Engineer: The target is reactive intermediate/imine deaminase from Synechococcales, and its sequence, which may be just one domain, is MKKLIKNTGLFAITCLTNTFLAYPVFSQVQTFRSLSAPSSPYSGATRAGNTIYVGGVIGLSDNEKSLVPGGIEEEANAAFDHVIAMVEKAGGEKTDIAKCIVLVSNIDYFPDLNKVFKEKFPTAPPTRSTIVVDKIPMEAAIEVECTAYNKQ
The starting binder, a 91-residue minibinder, is MVRRRRFPSAEFYRNFAELLRIVFKYPDVLVWPRRPKRLEDGEIEIDRVVVAHRDGDAVPEEARRELSAFIREKFGPDQVRIEGGAGDDDD

Modelled complex:
């Protein structure tokens, strides 16, 4: 009788331990669907700890059916606005953007890119690499990828 | 090049907004102005309007017909470019 009661107490402790072990360890990488391209086969942003990655963004219209139609300045405005919105969706702020990689389809776009970049980041701008490429999807003038750091 | 056309800004954006309403009916069909440029007088200059399938497939015949008809009427008879197939550069 007494030996059976002691063994029953051990089973209760084991069950509590299993309850703690049953809680899932969530992935260290969170994913966020794109606000401007929700049909995309890849995430609009990911967050790994304090680091937020925003994937390549072109100046899509809100319905993702077209580029915004006015050329480099309008496309750049839309692309950076989407990047900022994705950083915010992932729990950051515009000022948390530390680095951007910018692809342009024509070197002549550089002055308009710089104008828009200065307007978007008037203080504490991110680092920037700019690369001229032959073609961007949908014949876009610009594609933007940025990384943000946001201590939770 | 004879394919570049100029439009008053208000007319261009009005017609392009209507084009976007039409293309919304076709889930995987995209449109965009090719090589758009804002001129000093505020006009918008383009080199045709492109119609394409999101996955590079052929544009569905109904979408192709409807979008081409609208683009020819509003942007000009030579302003349609359908992507896909052997002659996608100047169709």
């Amino acid at each position: 009788m007494k030996k059976l009661i002691k063994n029953t107490g051990l089973f209760a402790i084991t069950c509590l331990t299993n309850t703690f072990l049953a809680y899932p360890v969530f992935s260290q990488v969170q994913t966020f669907r794109s606000l401007s391209a929700p049909s995309s086969p890849y995430s609009g942003a990911t967050r790994a700890g304090n680091t937020i990655y925003v994937g390549g963004v072109i100046g899509l219209s809100d319905n993702e059916k077209s580029l915004v139609p006015g050329g480099i300045e309008e496309e750049a405005n839309a692309a950076f606005d989407h990047v900022i919105a994705m950083v915010e969706k992932a729990g950051g702020e515009k000022t948390d953007i530390a680095k951007c990689i910018v692809l342009v389809s024509n070197i002549d776009y550089f002055p308009d890119l710089n104008k828009v970049f200065k307007e978007k980041f008037p203080t504490a701008p991110p680092t920037r690499s700019t690369i001229v490429v032959d073609k961007i999807p949908m014949e876009a003038a610009i594609e933007v990828e940025c990384t943000a750091y946001n201590k939770q | 090049m004879v394919r570049r056309r100029r439009f008053p800004s208000a007319e261009f954006y009005r017609n392009f907004a209507e084009l976007l309403r039409i293309v919304f009916k076709y889930p995987d069909v995209l449109v965009w102005p090719r090589r758009p440029k804002r001129l000093e007088d505020g006009e918008i200059e383009i080199d045709r309007v492109v119609v394409a399938h999101r996955d590079g497939d052929a544009v569905p015949e109904e979408a192709r017909r409807e979008l081409s008809a609208f683009i020819r009427e509003k942007f000009g008879p030579d302003q349609v470019r359908i992507e896909g197939g052997a002659g996608d550069d100047d169709d």
Where does the binder sit?

Analyst: Mainly on a target loop running from Asn63 to Gly71, with Glu74 on the helix beyond it and Met138 and Glu139 alongside. The binder covers this patch with helix 1 and strand 2. The patch mixes charge (Lys65, Glu74, Glu139) with greasy spots (Leu67, Pro69, Met138). These structures and binding verdicts all come from computation, not from experiment, so whether any design really binds is unknown. Each trial alters the running best, which is replaced only when a variant is predicted to do better.

Engineer: Trial 1 combines Leu20Tyr and Leu30Glu. Leu20, on helix 1, only grazes the target's Asn63, Lys65 and Ser66; Leu30, on strand 2, packs against its Lys65 and Met138. Should the pair go into the affinity-maturation round?

Analyst: No; it is predicted to undermine binding, and the running best stays. The variant can't be placed reliably on the target, so there are no new contacts to read. One likely factor is that Glu30, though opposite in charge to Lys65, is a poor partner for greasy Met138. The two mutations can't be separated.

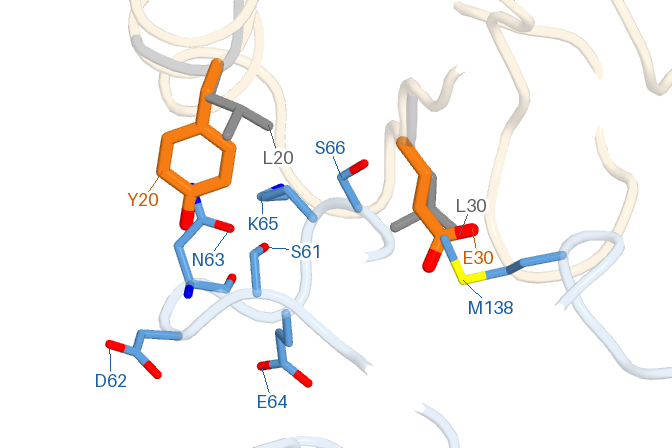
Leu20Tyr and Leu30Glu laid onto the earlier design's pose, with old side chains gray, new ones orange and target residues including Asn63, Lys65 and Met138 blue. Each close-up shows one of several predicted models, with close polar atoms joined by dashes; the text goes by what most predictions agree on, which may be fewer bonds.

Engineer: Trial 2 brings Phe16Ile and Trp32Tyr. Phe16, on helix 1, packs on the target's Ser66 and Pro69. Trp32, on strand 2, packs on Leu67 and Met138, and its side chain hydrogen-bonds to Met138's backbone. Is binding to the target diminished in this variant?

Analyst: Yes, it is predicted to be diminished, so neither mutation is kept. The model gives no dependable position for the new side chains. Both replacements are smaller than the originals, which may leave the target's greasy surface less well covered.

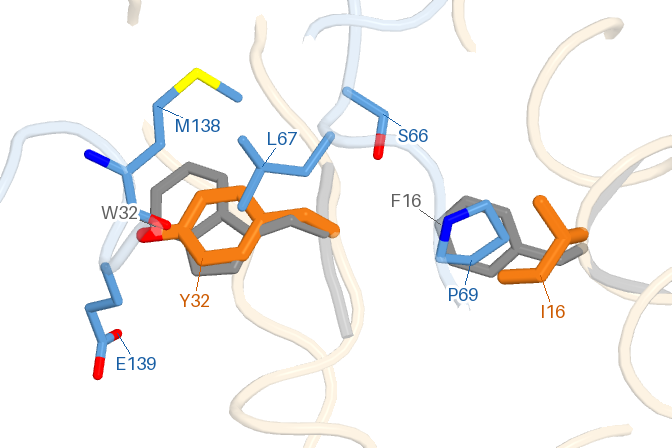
Trp32Tyr and Phe16Ile laid onto the earlier design's pose, near target residues Ser66, Leu67, Pro69, Met138 and Glu139.

Engineer: Trial 3 pairs Tyr26Phe with Pro36Gln. Both sit in binder loops: Tyr26 hydrogen-bonds to the target's Lys65 through its own backbone, and Pro36 packs on Gly70 and Gly71. Might this variant be expected to bind the target more poorly?

Analyst: Yes, poorer binding is expected from the predictions, and the running best is unchanged. How the variant would dock is unclear. Tyr26's listed contact doesn't use its side chain, so the contacts don't explain why Phe would hurt. Swapping compact, nonpolar Pro36 for polar Gln may matter more, but the trial doesn't isolate it.

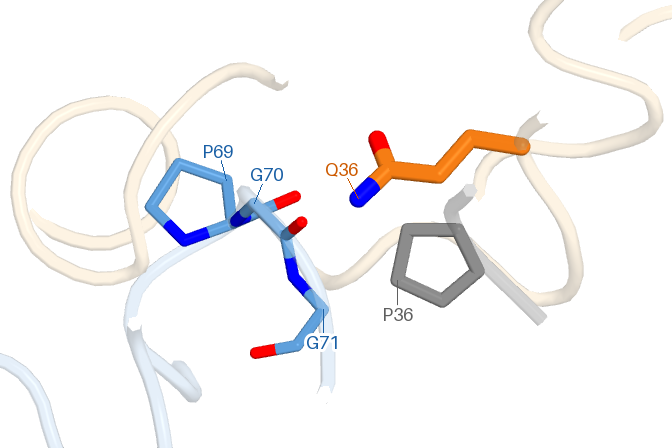
Pro36Gln laid onto the earlier design's pose, beside target residues Pro69, Gly70 and Gly71.

Engineer: Trial 4 has Val23Tyr, Trp32Leu and Val50Asn. Val23, on helix 1, packs on the target's Lys65; Trp32 has the Leu67 and Met138 contacts already described; Val50, on strand 4, just brushes Glu139. Can I order this without worrying about losing binding?

Analyst: No, binding likely drops, according to the model. None of the three is carried forward, and their new contacts can't be assigned with confidence. Leu32 is greasy but lacks tryptophan's hydrogen-bonding group and broad ring, a plausible part of the loss.

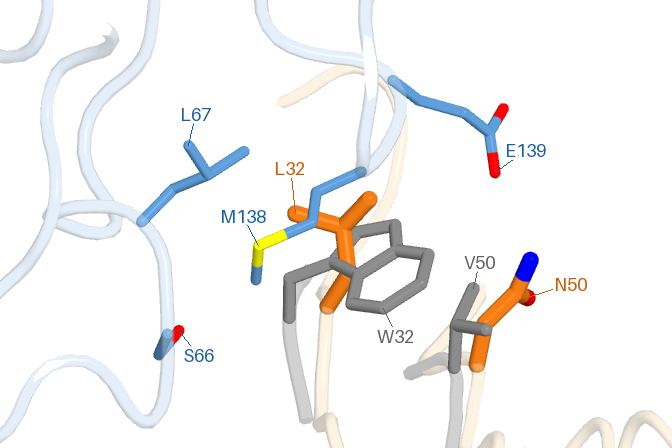
Trp32Leu and Val50Asn laid onto the earlier design's pose, with target residues Ser66, Leu67, Met138 and Glu139.

Engineer: Trial 5 tries Lys25Arg, Leu30Glu and Pro36Ala. Lys25, on helix 1, has no steady target contact. Leu30 packs on the target's Lys65 and Met138, and Pro36 on its Gly70 and Gly71. Is this a neutral change as far as binding goes?

Analyst: No, it's predicted to be detrimental, and the running best stands. Again the docked arrangement is too uncertain to interpret. Glu30 returns here in different company, and the same mismatch with Met138 may contribute. Lys25Arg keeps the charge, so it seems the less likely culprit.

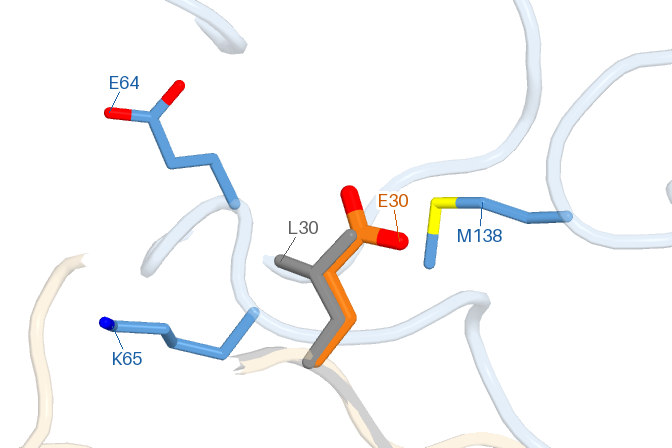
Leu30Glu laid onto the earlier design's pose, near target residues Glu64, Lys65 and Met138.

Engineer: Trial 6 joins Phe16Tyr and Arg38Tyr. Phe16 packs on the target's Ser66 and Pro69, while Arg38, on strand 3, barely reaches Gly70. Should this pair go into the affinity-maturation round?

Analyst: No; it seems to undermine binding in the prediction, so both are dropped. The model doesn't settle on a binding arrangement. Tyr16 keeps an aromatic ring and adds a polar group, so neither feature alone appears to be enough at this position. The contacts don't say which mutation does the damage.

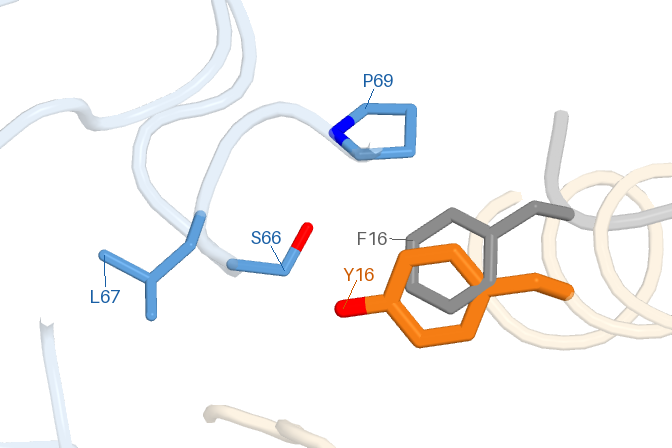
Phe16Tyr near target residues Ser66, Leu67 and Pro69.

Engineer: Trial 7 makes three helix 1 mutations: Phe16His, Arg21Lys and Phe24Asp. Phe16 packs on the target's Ser66 and Pro69, Arg21 has no steady contact, and Phe24 packs on Asn63. Is binding to the target diminished in this variant?

Analyst: No; it is predicted to be greatly enhanced, and all three mutations enter the running best. His16 still packs on the target's Pro69, and its side chain now hydrogen-bonds to Ser66 and to Leu67's backbone. Asp24 makes a backbone hydrogen bond to Lys65, and Lys21 still touches nothing steadily. Nearby, Leu20 now packs on Ser61 and bonds to Asn63 through its backbone. Some contacts go, including Arg54's salt bridge with Glu64. The polar pairing at His16 likely helps, though the gain belongs to the set.

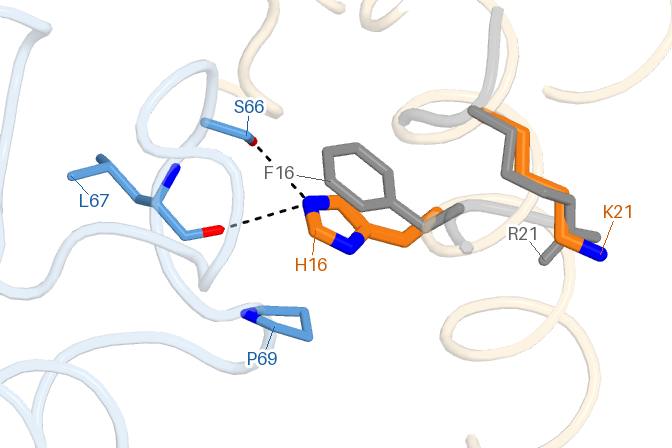
Phe16His and Arg21Lys near target residues Ser66, Leu67 and Pro69.

Engineer: Trial 8 adds Phe12Leu and Pro27Asp. Phe12, on helix 1, packs on the target's Pro69; Pro27, in a loop, now only skims Lys65. Might this variant be expected to bind the target more poorly?

Analyst: No; it should bind better, the model suggests, and both mutations join the running best. The direct contacts hardly account for it: Leu12 touches Pro69 more lightly than Phe12 did, and Asp27 still only skims Lys65. Asp27's negative charge near that lysine may help. Elsewhere, the binder's Arg35 gains a salt bridge with the target's Glu139.

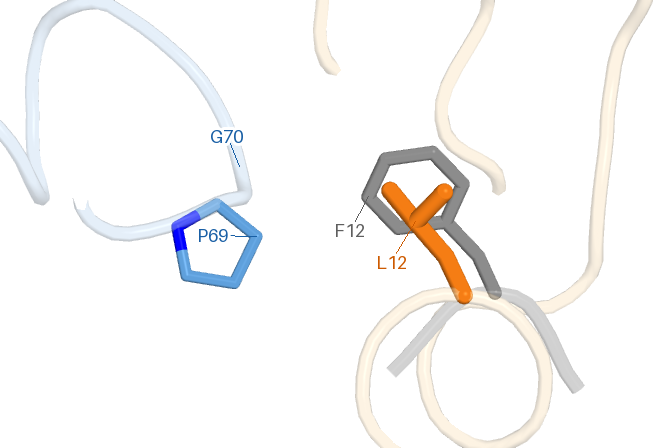
Phe12Leu near target residues Pro69 and Gly70.

Engineer: Trial 9 groups Pro33Val, Arg35Asp and Arg65Glu. Pro33, on strand 2, lightly touches the target's Ser66; Arg35, in a loop, holds the salt bridge with Glu139; Arg65, on helix 2, touches nothing steadily. Can I order this without worrying about losing binding?

Analyst: Yes, binding should hold steady by prediction, but with no gain the running best stays. Val33 shifts its light touch to the target's Pro69, Asp35 grazes Tyr109 and Glu65 stays clear of the target. Arg35's salt bridge looks dispensable, perhaps because binder Arg34 also pairs with Glu139.

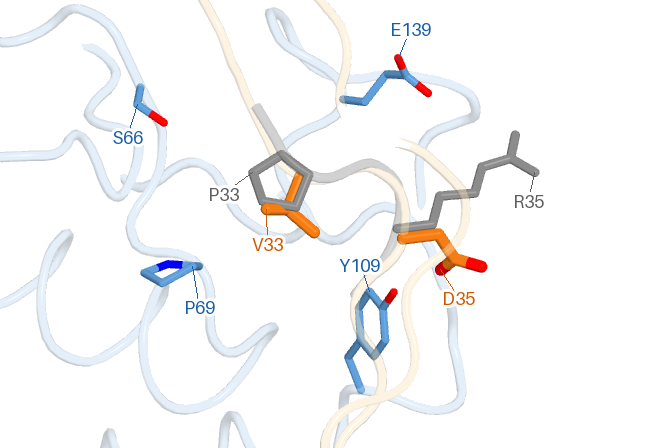
Arg35Asp and Pro33Val near target residues Ser66, Pro69, Tyr109 and Glu139.

Engineer: Trial 10 combines Tyr13Arg, His16Phe and Trp32Arg. Tyr13, on helix 1, packs on the target's Pro69 and Glu74 and hydrogen-bonds to Glu74. His16 has its polar contacts with Ser66 and Leu67 and packs on Pro69; Trp32 packs on Leu67 and Met138 and bonds to Met138's backbone. Is this a neutral change as far as binding goes?

Analyst: No, it's predicted to be strongly detrimental, and the running best is retained. Arg13 only grazes Pro69 and Glu74, and Phe16 keeps just the Pro69 packing. Arg32 retains Trp32's listed contacts and even adds a salt bridge with Glu139. That extra charge pairing doesn't rescue the set; the lost polar contacts at position 16 are one likely cost.

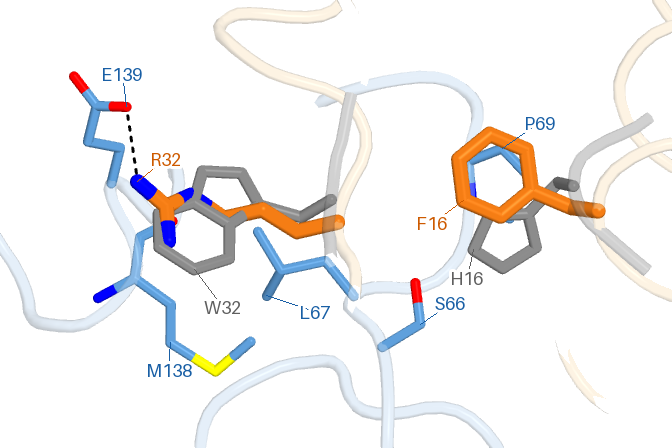
Trp32Arg and His16Phe near target residues Ser66, Leu67, Pro69, Met138 and Glu139.

Engineer: Trial 11 brings back Pro33Val and Arg65Glu, now with Ala86Asp. Pro33 lightly touches the target's Ser66; neither Arg65 nor Ala86, the latter in a loop, has a steady contact. Should this go into the affinity-maturation round?

Analyst: Optional; predicted binding seems unaffected, and the running best doesn't change. Val33 brushes Pro69, and the other two remain out of contact. Unmutated Arg35 loses its salt bridge with the target's Glu139 while Trp32 gains a hydrogen bond to that residue, a possible trade-off.

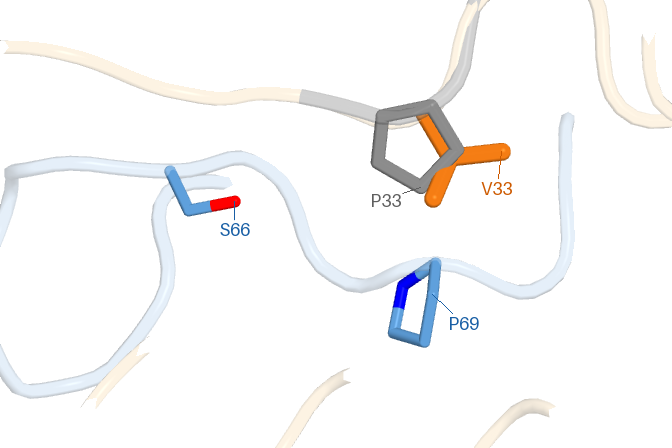
Pro33Val near target residues Ser66 and Pro69.

Engineer: Trial 12 keeps Pro33Val and Ala86Asp but swaps in Ser9Ala. Ser9, on helix 1, and Ala86 lack steady target contacts, and Pro33 touches Ser66 lightly. Is binding to the target diminished in this variant?

Analyst: No, it is predicted to be undiminished, though not improved, so the running best stays. Val33 again rests lightly on the target's Pro69, while Ala9 and Asp86 make no steady contact. With so little touching the target at these positions, a small effect is unsurprising.

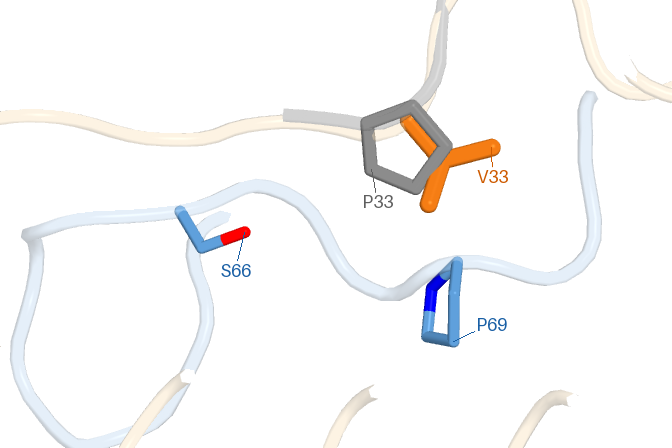
Pro33Val near target residues Ser66 and Pro69.

Engineer: Trial 13 mutates Leu20Ser, Val29Arg and Trp32Val. Leu20 packs on the target's Ser61 and makes a backbone hydrogen bond to Asn63. Val29, on strand 2, grazes Lys65, and Trp32 packs on Leu67 and Met138 and bonds to Met138's backbone. Might this variant be expected to bind the target more poorly?

Analyst: Yes, much poorer binding is expected in the model, and nothing is carried forward. The interface can no longer be placed with confidence. Likely costs are the smaller side chains at 20 and 32, and Arg29's positive charge near Lys65, but their shares are unknown.

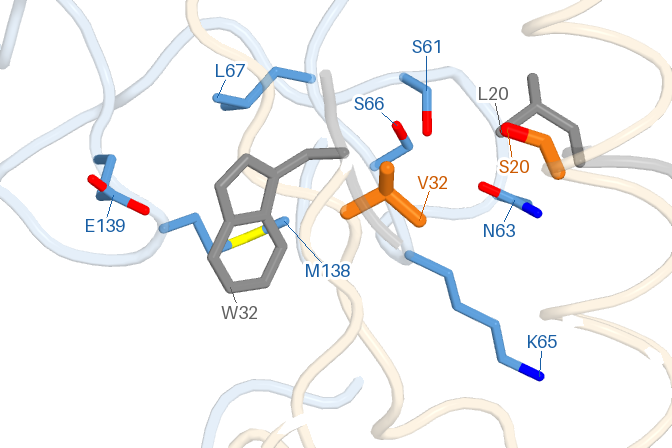
Leu20Ser and Trp32Val laid onto the earlier design's pose, with target residues including Ser61, Asn63, Leu67 and Met138.

Engineer: Trial 14 tests Arg5Lys, Ser9Ala and Arg35Asp. Arg5, on strand 1, and Ser9 have no steady contact; Arg35 forms its salt bridge with the target's Glu139. Can I order this without worrying about losing binding?

Analyst: Yes, binding should hold steady, the predictions say, and the running best remains as it was. Asp35 grazes Tyr109, while Lys5 and Ala9 stay uninvolved. Trp32 picks up a hydrogen bond to the target's Glu139, which may offset the lost salt bridge.

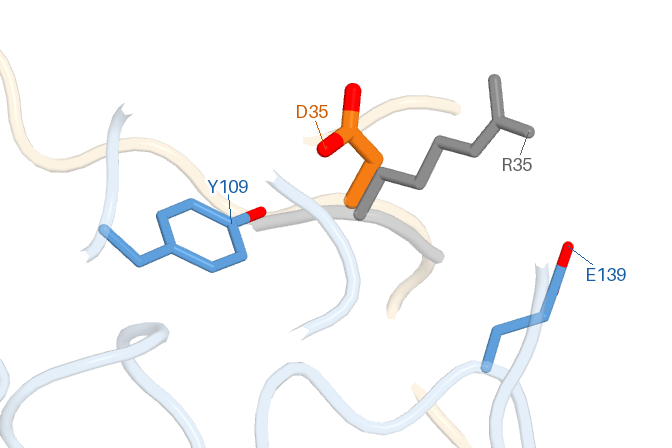
Arg35Asp near target residues Tyr109 and Glu139.

Engineer: Trial 15 pairs Leu20Arg with Ile44Arg. Leu20 packs on the target's Ser61 and backbone-bonds to Asn63; Ile44, on strand 4, packs on Gly70. Is this a neutral change as far as binding goes?

Analyst: No, it's predicted to be severely detrimental, so the running best is untouched. No trustworthy contacts emerge for either arginine. Both mutations put a bulky charge where a greasy side chain had packed, a likely reason for the loss.

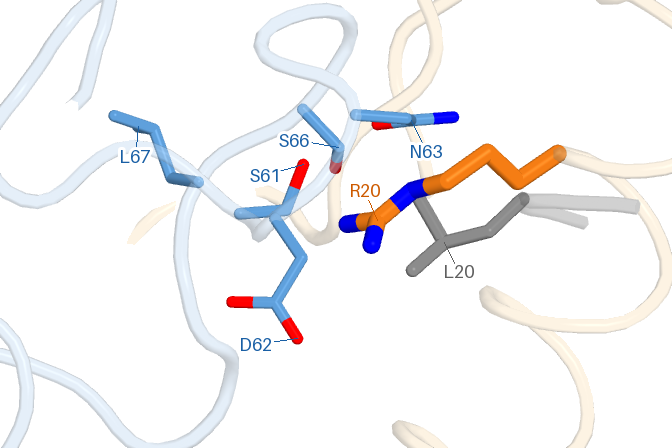
Leu20Arg laid onto the earlier design's pose, near target residues Ser61, Asp62, Asn63, Ser66 and Leu67.

Engineer: Trial 16 has Asp24Trp, Leu30Asp and Arg34Asn. Asp24 now lightly touches the target's Asn63 and Lys65, Leu30 packs on Lys65 and Met138, and Arg34, on strand 2, packs on Glu139 and forms a salt bridge with it. Should this go into the affinity-maturation round?

Analyst: No; it is predicted to undermine binding badly, and all three are discarded. The variant's placement is unreliable. Asn34 can't supply the positive charge that pairs with Glu139, and Asp30 gives up greasy packing; either could contribute.

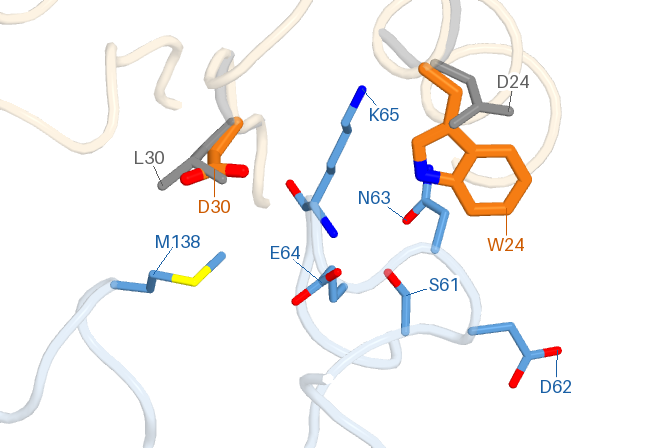
Asp24Trp and Leu30Asp laid onto the earlier design's pose, with target residues including Asn63, Lys65 and Met138.

Engineer: Trial 17 is Arg35Asp with Ala86Asp. Arg35 holds the salt bridge to the target's Glu139, and Ala86 makes no steady contact. Is binding to the target diminished in this variant?

Analyst: No, predicted binding is undiminished, but it isn't better either, so the running best stays. Asp35 again grazes Tyr109 and Asp86 contacts nothing steadily. Trp32 now packs on the target's Glu139 and hydrogen-bonds to it, possibly making up for Arg35.

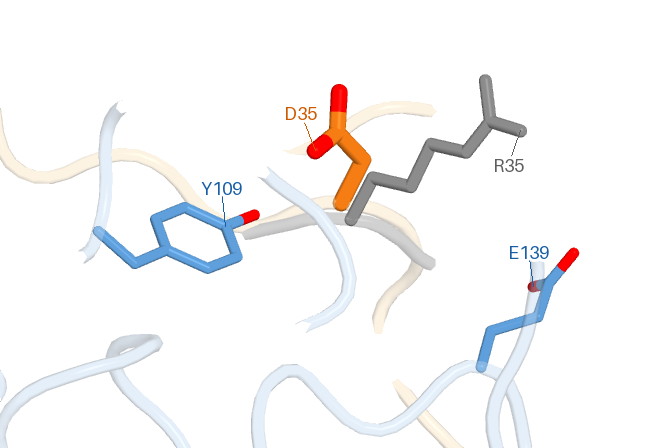
Arg35Asp near target residues Tyr109 and Glu139.

Engineer: Trial 18 combines Val23Gln, Asp27Ser and Glu83Asp. Val23 packs on the target's Lys65 and backbone-bonds to it, Asp27 skims Lys65, and Glu83, on strand 5, sits near like-charged Glu139. Might this variant be expected to bind the target more poorly?

Analyst: Yes, far poorer binding is expected from the prediction, and the running best holds. Yet Gln23 still packs on Lys65, and its side chain bonds to Asn63 and to Lys65's backbone. Ser27 still skims Lys65, and Asp83 has no steady contact. Leu20 loses its contacts with Ser61 and Asn63, which may matter, but the contacts don't fully explain so large a drop.

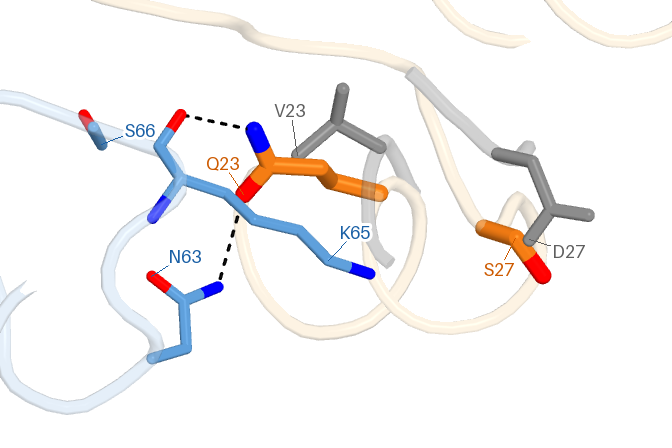
Val23Gln and Asp27Ser near target residues Asn63, Lys65 and Ser66.

Engineer: Which design finishes as the overall best?

Analyst: The trial 8 variant, predicted to be far better than the start. It carries Phe12Leu, Phe16His, Arg21Lys, Phe24Asp and Pro27Asp, and its sequence is MVRRRRFPSAELYRNHAELLKIVDKYDDVLVWPRRPKRLEDGEIEIDRVVVAHRDGDAVPEEARRELSAFIREKFGPDQVRIEGGAGDDDD

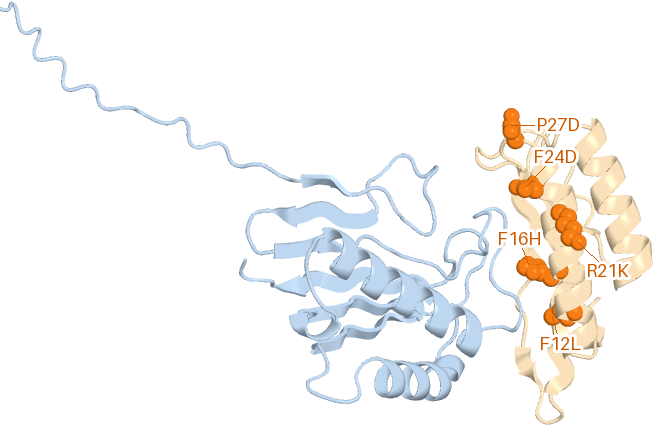
The whole final complex, with the target pale blue, the binder pale orange and the side chains that differ from the start shown as orange spheres.

Engineer: So what does this target want from a binder?

Analyst: The predictions favor a polar helix 1 contact at position 16: His16 reaches the target's Ser66 and Leu67 while packing on Pro69. Phe, Ile and Tyr there all appear in weaker designs, though never alone. Tyr13 adds contacts with Pro69 and Glu74.

Next to that, keep greasy side chains at Leu20, Leu30 and Ile44, and the broad, hydrogen-bonding Trp32 over Leu67 and Met138. Every replacement tried at these positions sits in a losing set. Val23 and Pro36 also look worth keeping, with the same caveat about accompanying mutations.

For charge, the predictions favor acids at 24 and 27, near the target's Lys65, and Arg34 facing Glu139. Arg35 seems optional, since Asp there is repeatedly tolerated, as is Val33. Avoid acids at position 30 and arginine at 20 or 44, and don't count on an added salt bridge to make up for lost contacts elsewhere.